The target is a DUF2786 domain-containing protein from Acetobacteraceae.

Target sequence: MRANDAAKLARVLALLGSDQDGERAAAALAAHRLMHRLGLTWDDVLMAKPEAEPARPVPPPPDLLGAVESRLRQAQRENEDLRRSIAQLRRRLEATIQRPPRRDEDD

Starting nanobody, numbered sequentially along the chain: EVQLVESGGGQVETGGSLRLSCQASGSTDSIIFSAWFRQRPGKEREFVATILSEDDPPTYGSSVKGRFTISRDNAKSTVYLQMNSLKPEDTAVYYCYALTDYDRSWGQGTQVTVSS

Here is the predicted structure of the unmutated complex.
């Protein structure tokens, strides 16, 4: 699943926390349509993926330095992306909290 | 942020038709899905129809399926609700709704009154 599609699905699923029955219903229907368009099942999204775990049938040879360096770079990029996403979400939350809605309440 | 403005409400006889419009402005590229809700007298706001921002089939509440059609014109940033075979129980304030990447937005509401 692409990161953009996962983010959209997460935004839709967050509405399942709404205290309004209608909003939860709309979220469920939107999620259903989005999953159908992506060709995914909920098992595909929610079940642990066996591919992420290293195949351990063979001990790694001592000459895998390049492979370890490649994995390190990948982990560093993933960590950086997650930190960037967290910072973006925090900035939006802070902007919402520090700037209460101005519904022309400057009366 | 996205602002939503409904129009097209009014009074119509049972069996009649109305078409509601919802004009979106602002960060409209961030809309994930749009929806229509309604609030009937003495009831809480309820789901009517939803459509994803991309070209997917819409979904409807059971009480309006087959009578109402939601559609989208992306060039005009407008979502429509075509209401056919109207019944007195469809009398409500109809609200446009959008979920975006960042927040959610409600329109101001437009009154639909179906007389018997």
């Amino acid at each position: 699943m692409r990161a953009n599609d996962a983010a959209k699905l997460a935004r839709v699923l967050a509405l399942l926390g709404s205290d309004q029955d209608g909003e939860r219903a709309a979220a469920a229907l939107a999620a259903h349509r989005l999953m159908h368009r992506l060709g995914l099942t909920w098992d595909d999204v929610l079940m642990a993926k066996p591919e992420a775990e290293p195949a351990r049938p063979v001990p790694p040879p001592p000459d895998l330095l390049g492979a370890v360096e490649s994995r390190l770079r990948q982990a560093q990029r993933e960590n950086e992306d997650l930190r960037r996403s967290i910072a973006q979400l925090r900035r939006r939350l802070e902007a919402t909290i520090q700037r209460p809605p101005r519904r022309d309440e400057d009366d | 942020e996205v602002q939503l403005v409904e129009s097209g409400g009014g009074q119509v006889e049972t069996g009649g038709s109305l078409r509601l419009s919802c004009q979106a402005s602002g960060s409209t590229d961030s809309i994930i899905f749009s929806a229509w809700f309604r609030q009937r007298p003495g009831k809480e706001r309820e789901f009517v129809a939803t459509i994803l921002s991309e070209d997917d089939p819409p979904t409807y509440g059971s009480s309006v399926k087959g009578r109402f059609t939601i559609s989208r014109d992306n060039a005009k940033s407008t979502v429509y609700l075509q209401m056919n075979s109207l019944k007195p129980e469809d009398t409500a304030v109809y609200y446009c709704y959008a979920l975006t990447d960042y927040d959610r937005s409600w329109g101001q509401g437009t009154q639909v009154t179906v007389s018997s």

All structures and binding effects described here are computed predictions, and none has been measured.

Round 1 makes the substitution Asp56→Leu in the binder's CDR2 loop. Asp56 lies against the target's Arg37 and forms a salt bridge with it. How does a nonpolar side chain fare in its place?

Prediction: The variant ranks about the same, so the starting design remains the current lead. Leu56 rests against the target's Arg33 and Arg37, while Arg33 gains hydrogen bonds to the binder's Thr59 and the backbone of Pro57 and Pro58. These gains may offset the lost salt bridge.

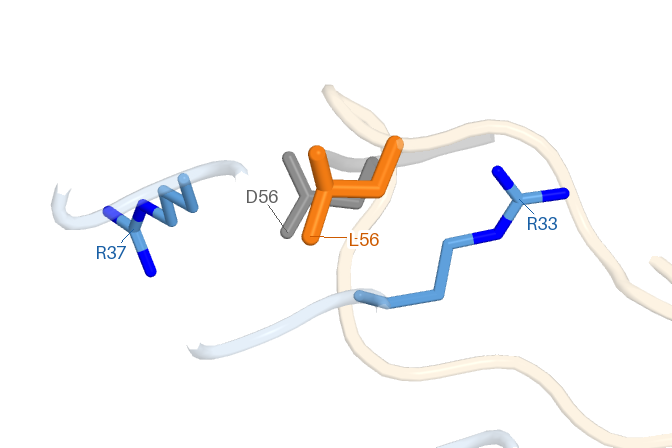
Asp56→Leu beside the target's Arg33 and Arg37, with the old side chain in gray, the new one in orange and target residues in blue. These views use one predicted model apiece and draw its polar contacts as dashes; the discussion ignores those that don't recur across predictions.

Round 2 tries Leu52→Met, also in CDR2. Leu52 touches Ala30, Arg33 and Leu34 on a target helix. What happens when this branched side chain becomes a longer, unbranched one?

Prediction: The design ranks higher and becomes the current lead. Met52 keeps Ala30 and Arg33 but loses Leu34. Nearby, the binder's Thr50 now meets the target's Ala26, and Arg33 gains contact with Asp56 and a hydrogen bond to the Pro57 backbone. Flexible methionine may let the whole loop settle more comfortably against the helix.

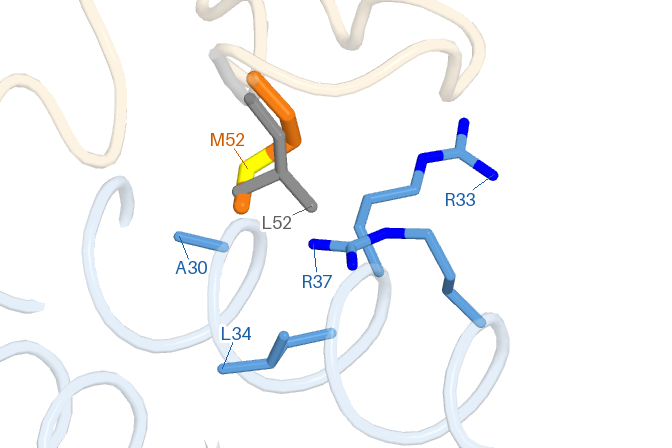
Leu52→Met with the target's Ala30, Arg33, Leu34 and Arg37.

Round 3 tests Pro57→Tyr in CDR2. Pro57 leans on the target's Arg33 and hydrogen-bonds to it through the backbone. What does a large aromatic residue do here?

Prediction: Tyr57 ranks higher and joins Met52 in the current lead. It lies against Arg33 without the backbone hydrogen bond. The binder's Asp55 gains a salt bridge to Arg33 and Met52 reaches Leu34, while Asp56 loses its links to Arg33 and Arg37, and Phe33 loses the target's Val12. An aromatic ring offers arginine a broad surface, which may explain the gain, though removing proline could also free the loop to rearrange.

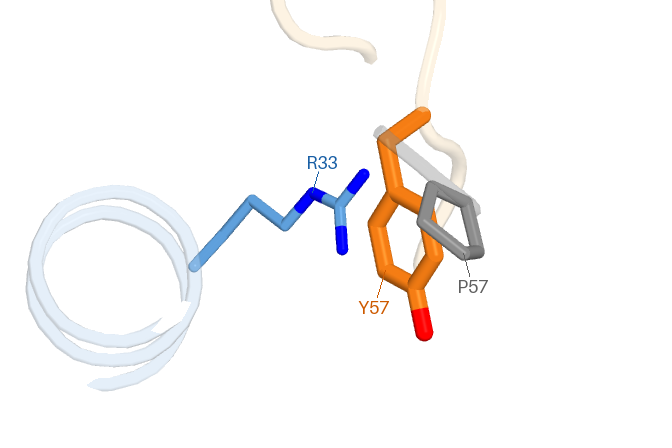
Pro57→Tyr next to the target's Arg33.

Round 4 turns to CDR1 with Phe33→Thr. The binder's Phe33 sits against the target's Leu15, Ala26 and Ala30. How does a small, polar residue compare?

Prediction: It ranks far lower, and Phe33 stays. The variant cannot be placed reliably on the target, so there are no new contacts to interpret. Threonine is probably too small and too polar to cover the hydrophobic patch beneath the phenyl ring.

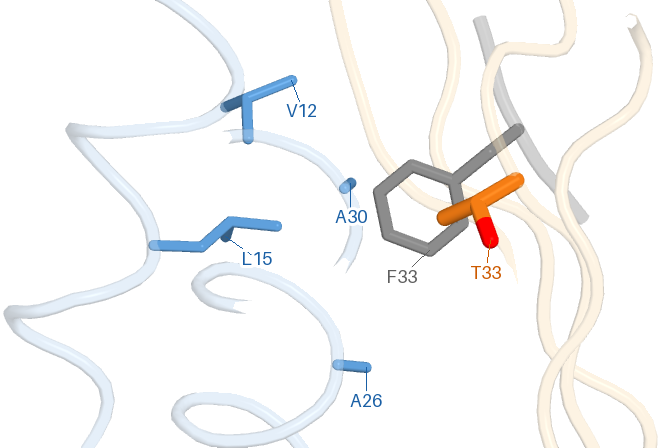
Phe33→Thr with the target's Val12, Leu15, Ala26 and Ala30.

Round 5 introduces Leu99→Asn in CDR3. Leu99 contacts the target's Arg11, Val12 and Leu15. What follows from a side chain of similar size that ends in an amide?

Prediction: The design falls far lower in the ranking and is set aside. Asn99 retains only Leu15. The binder's Phe33 picks up Val12 and Phe37 picks up Ala26, but Thr50 loses Ala26 and Met52 loses Leu34. The likely cost is a polar group on a greasy surface, where it gives up water without finding a hydrogen-bond partner.

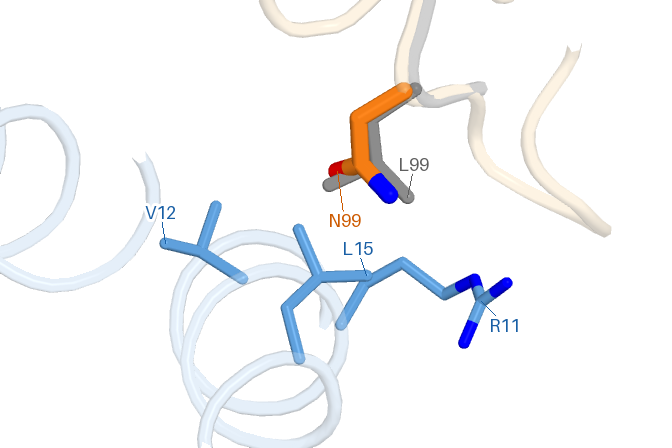
Leu99→Asn with the target's Arg11, Val12 and Leu15.

Round 6 makes the substitution Ile32→Asp in CDR1. Ile32 rests against the target's Lys8 and Arg11, both positively charged. How does a negative charge fare beside them?

Prediction: This variant ranks far lower, and the lead keeps Ile32. Asp32 does form a salt bridge with Arg11, as does the binder's Asp101, which loses its backbone hydrogen bond to that residue. However, the snug contact with Lys8 and Arg11 is gone, Phe33 loses Ala26, and Met52 loses Leu34. Lysine and arginine have long hydrocarbon stems, and covering them appears to be worth more here than pairing with their charged tips.

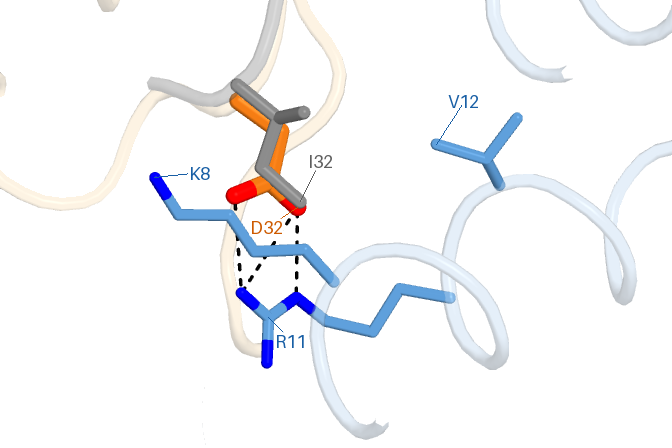
Ile32→Asp with the target's Lys8, Arg11 and Val12.

Round 7 examines Tyr57→Trp in CDR2. Tyr57 lies along the target's Arg33. What is the effect of a larger ring system?

Prediction: The ranking is essentially unchanged, so Tyr57 is retained. Trp57 touches the same arginine, and nothing else shifts. Either aromatic residue seems to give Arg33 enough surface, with the extra bulk finding no further partner.

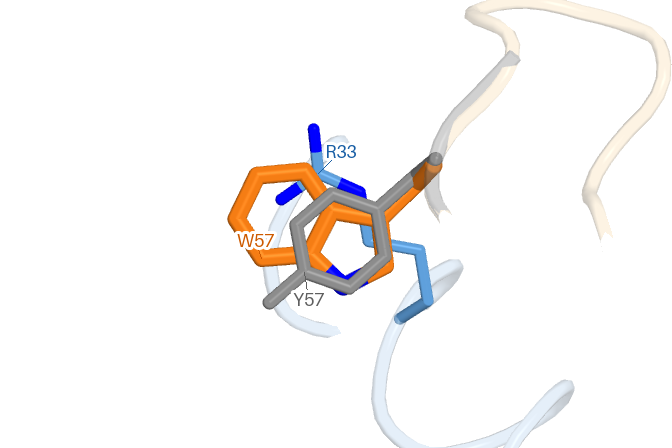
Tyr57→Trp next to the target's Arg33.

Round 8 tries Phe33→His in CDR1. The phenyl ring covers the target's Leu15, Ala26 and Ala30. How does a different aromatic ring perform?

Prediction: His33 ranks far lower and is not kept. As with threonine, no dependable binding arrangement emerges. Histidine is flat, but it is smaller and more polar than phenylalanine. Together, the two variants suggest that this patch needs a large hydrophobic side chain, and that aromatic character alone is insufficient.

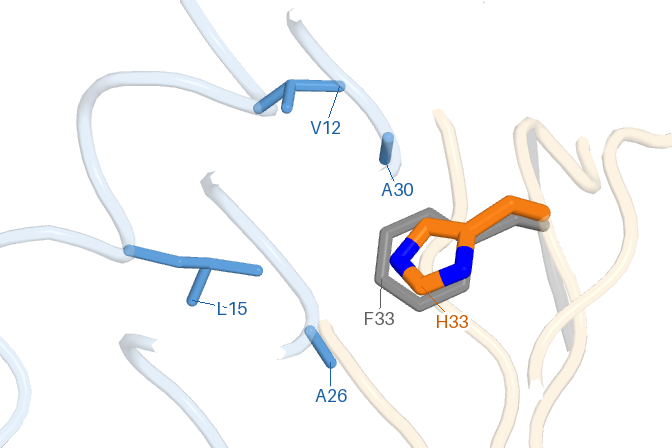
Phe33→His with the target's Val12, Leu15, Ala26 and Ala30.

Round 9 tests Thr50→Leu in CDR2. Thr50 touches the target's Ala26. What happens with a larger, fully nonpolar side chain?

Prediction: The substitution lifts the design higher, and the current lead now carries Leu50, Met52 and Tyr57. Leu50 keeps Ala26 and extends to Ala30, although Met52 loses Leu34. Alanines leave room on a helix surface, and leucine probably fills that room while adding to the hydrophobic cluster around the binder's Phe33.

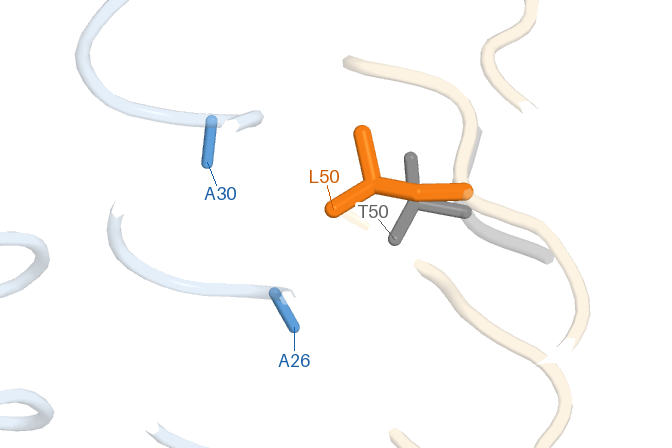
Thr50→Leu with the target's Ala26 and Ala30.

Round 10 introduces Tyr97→Leu in CDR3. Tyr97 lies against the target's Glu23 and hydrogen-bonds to it. How does an aliphatic residue compare?

Prediction: Leucine ranks lower, so Tyr97 stays. Leu97 makes no lasting contact with the target. The binder's Arg104 gains Leu15 as Leu99 loses it, and Phe37 gains Ala26. Leucine has neither tyrosine's reach nor its hydroxyl, which probably leaves Glu23 less well paired, though this variant cannot separate the two effects.

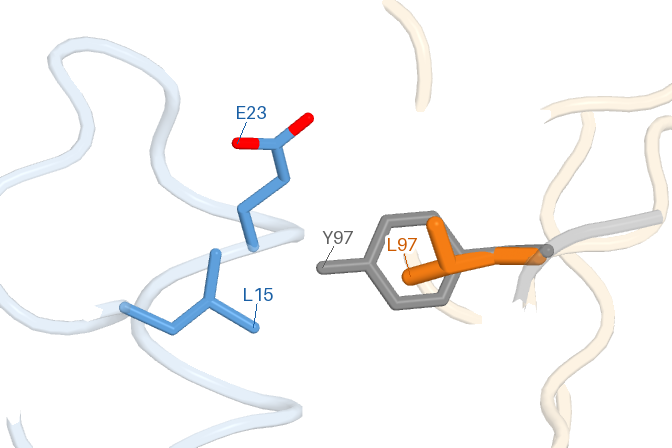
Tyr97→Leu with the target's Leu15 and Glu23.

Round 11 makes the substitution Asp103→Gly in CDR3. Asp103 has no persistent contact with the target. What does removing its side chain do?

Prediction: The design ranks about level with the current lead, which is kept. Gly103 does not engage the target either. Neither the lost charge nor the added backbone freedom seems to matter much at this position.

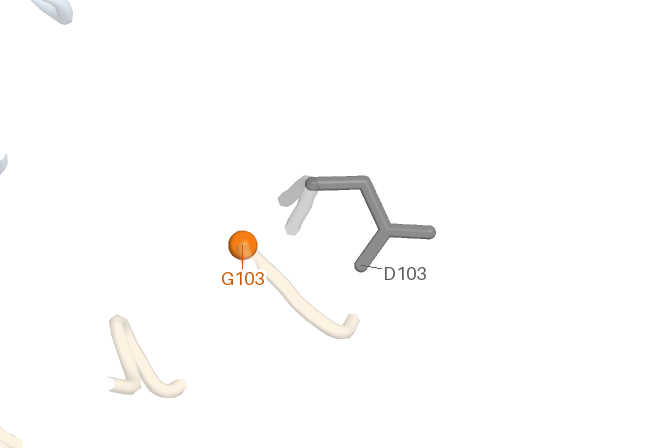
Asp103→Gly, with no target residue near enough to be drawn.

Round 12 examines Leu99→Asp in CDR3. Leu99 nestles against the target's Val12, Leu15 and positively charged Arg11. How does an acidic residue fare among these neighbors?

Prediction: Asp99 ranks far lower and is dropped. The modelled complex has no reliable arrangement. Burying a charge against valine and leucine probably costs more than any attraction to Arg11 can repay, in keeping with the asparagine result.

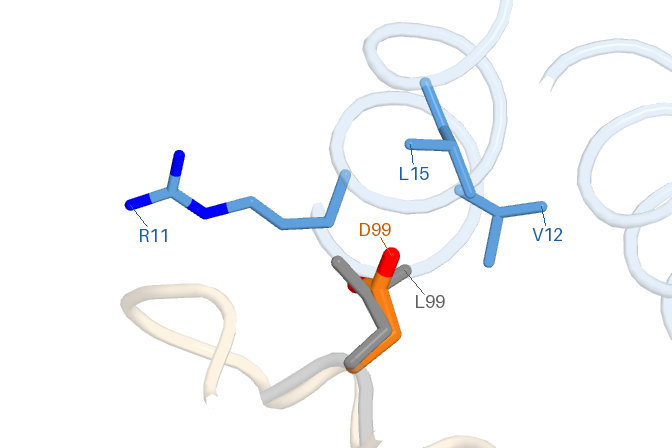
Leu99→Asp with the target's Arg11, Val12 and Leu15.

Round 13 tries Thr100→Asp in CDR3. Thr100 only grazes the target's Arg11. What does a negative charge do one position farther along the loop?

Prediction: There is no appreciable change in rank, and Thr100 remains. Asp100 likewise just brushes Arg11, without forming a salt bridge. The position probably faces mostly water, where a charge brings little gain or penalty.

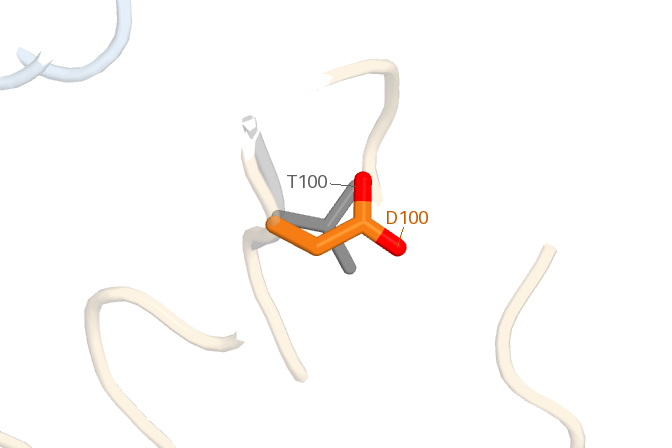
Thr100→Asp, with no target residue close enough to appear.

Round 14 tests Glu54→Lys in CDR2. Glu54 forms salt bridges with the target's Lys8 and Arg37 and also rests against Arg37. What follows from reversing its charge?

Prediction: The variant ranks about the same, leaving Glu54 in the lead. Lys54 still lies against Arg37 but has no salt bridges, while the binder's Asp101 now pairs with Lys8. That new pair may compensate, or the original bridges may be too exposed to water to contribute much.

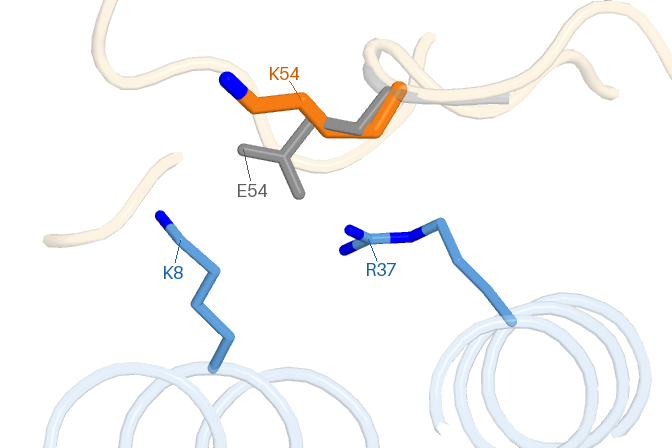
Glu54→Lys with the target's Lys8 and Arg37.

Round 15 introduces Asp101→Arg in CDR3. In the current lead, Asp101 makes only glancing contact with the target's Lys8 and Arg11. How does a positive charge fare near them?

Prediction: The ranking holds roughly steady, and Asp101 is kept. Arg101 hydrogen-bonds to Arg11 through its backbone, an interaction that needs no particular side chain. Its long side chain can probably turn toward water and avoid the like charges.

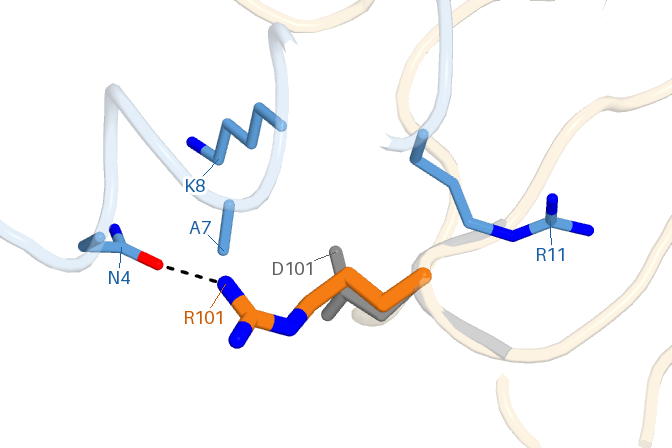
Asp101→Arg with the target's Asn4, Ala7, Lys8 and Arg11.

Round 16 makes the substitution Leu99→Ile in CDR3. Leu99 contacts the target's Arg11, Val12 and Leu15. What happens when the side chain keeps its size and hydrophobicity but branches closer to the backbone?

Prediction: Isoleucine ranks lower, though less sharply than asparagine or aspartate, and Leu99 stays. Ile99 keeps Arg11 and Leu15 but misses Val12. Elsewhere, the binder's Leu50 gains Leu29, and Glu54 comes near the target's like-charged Asp5. Taken together, the variants suggest that this site needs both a nonpolar side chain and leucine's shape.

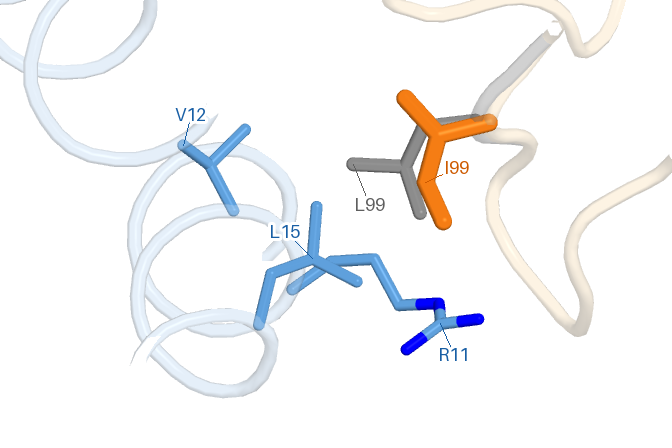
Leu99→Ile with the target's Arg11, Val12 and Leu15.

The best design overall is the lead from round 9, combining Thr50→Leu, Leu52→Met and Pro57→Tyr. It ranks far higher than the starting nanobody, and its interface is predicted with confidence.

Final sequence: EVQLVESGGGQVETGGSLRLSCQASGSTDSIIFSAWFRQRPGKEREFVALIMSEDDYPTYGSSVKGRFTISRDNAKSTVYLQMNSLKPEDTAVYYCYALTDYDRSWGQGTQVTVSS

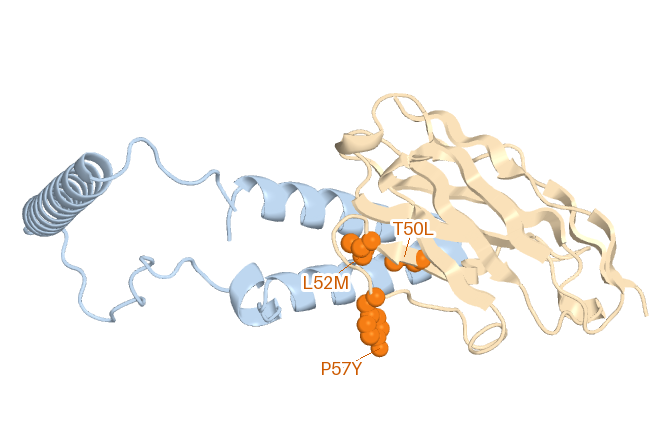
The whole final complex, with the target in pale blue, the binder in pale orange and the side chains that differ from the start as orange spheres.

For this target, the predictions favor close-fitting hydrophobic cover of its helices. The binder's Phe33 supplies a large nonpolar ring over Leu15, Ala26 and Ala30, Leu99 fits against Arg11, Val12 and Leu15, and Ile32 covers Lys8 and Arg11. Tyr97 provides a long hydrogen-bond donor for Glu23. The framework's Phe37 and Phe47 also line the interface, and Arg104 pairs with Glu23, but none of these was varied.

The predicted gains come from CDR2: leucine at 50 over the target's Ala26 and Ala30, flexible methionine at 52 against Ala30 and Arg33, and an aromatic residue at 57 along Arg33. The substitutions tried at binder positions 54, 56, 100, 101 and 103 make little difference. The predictions argue against polar or charged replacements at 32, 33 and 99, isoleucine at 99, and leucine at 97. Above all, they disfavor giving up a well-fitted hydrophobic contact for a salt bridge, even beside the target's lysine and arginines.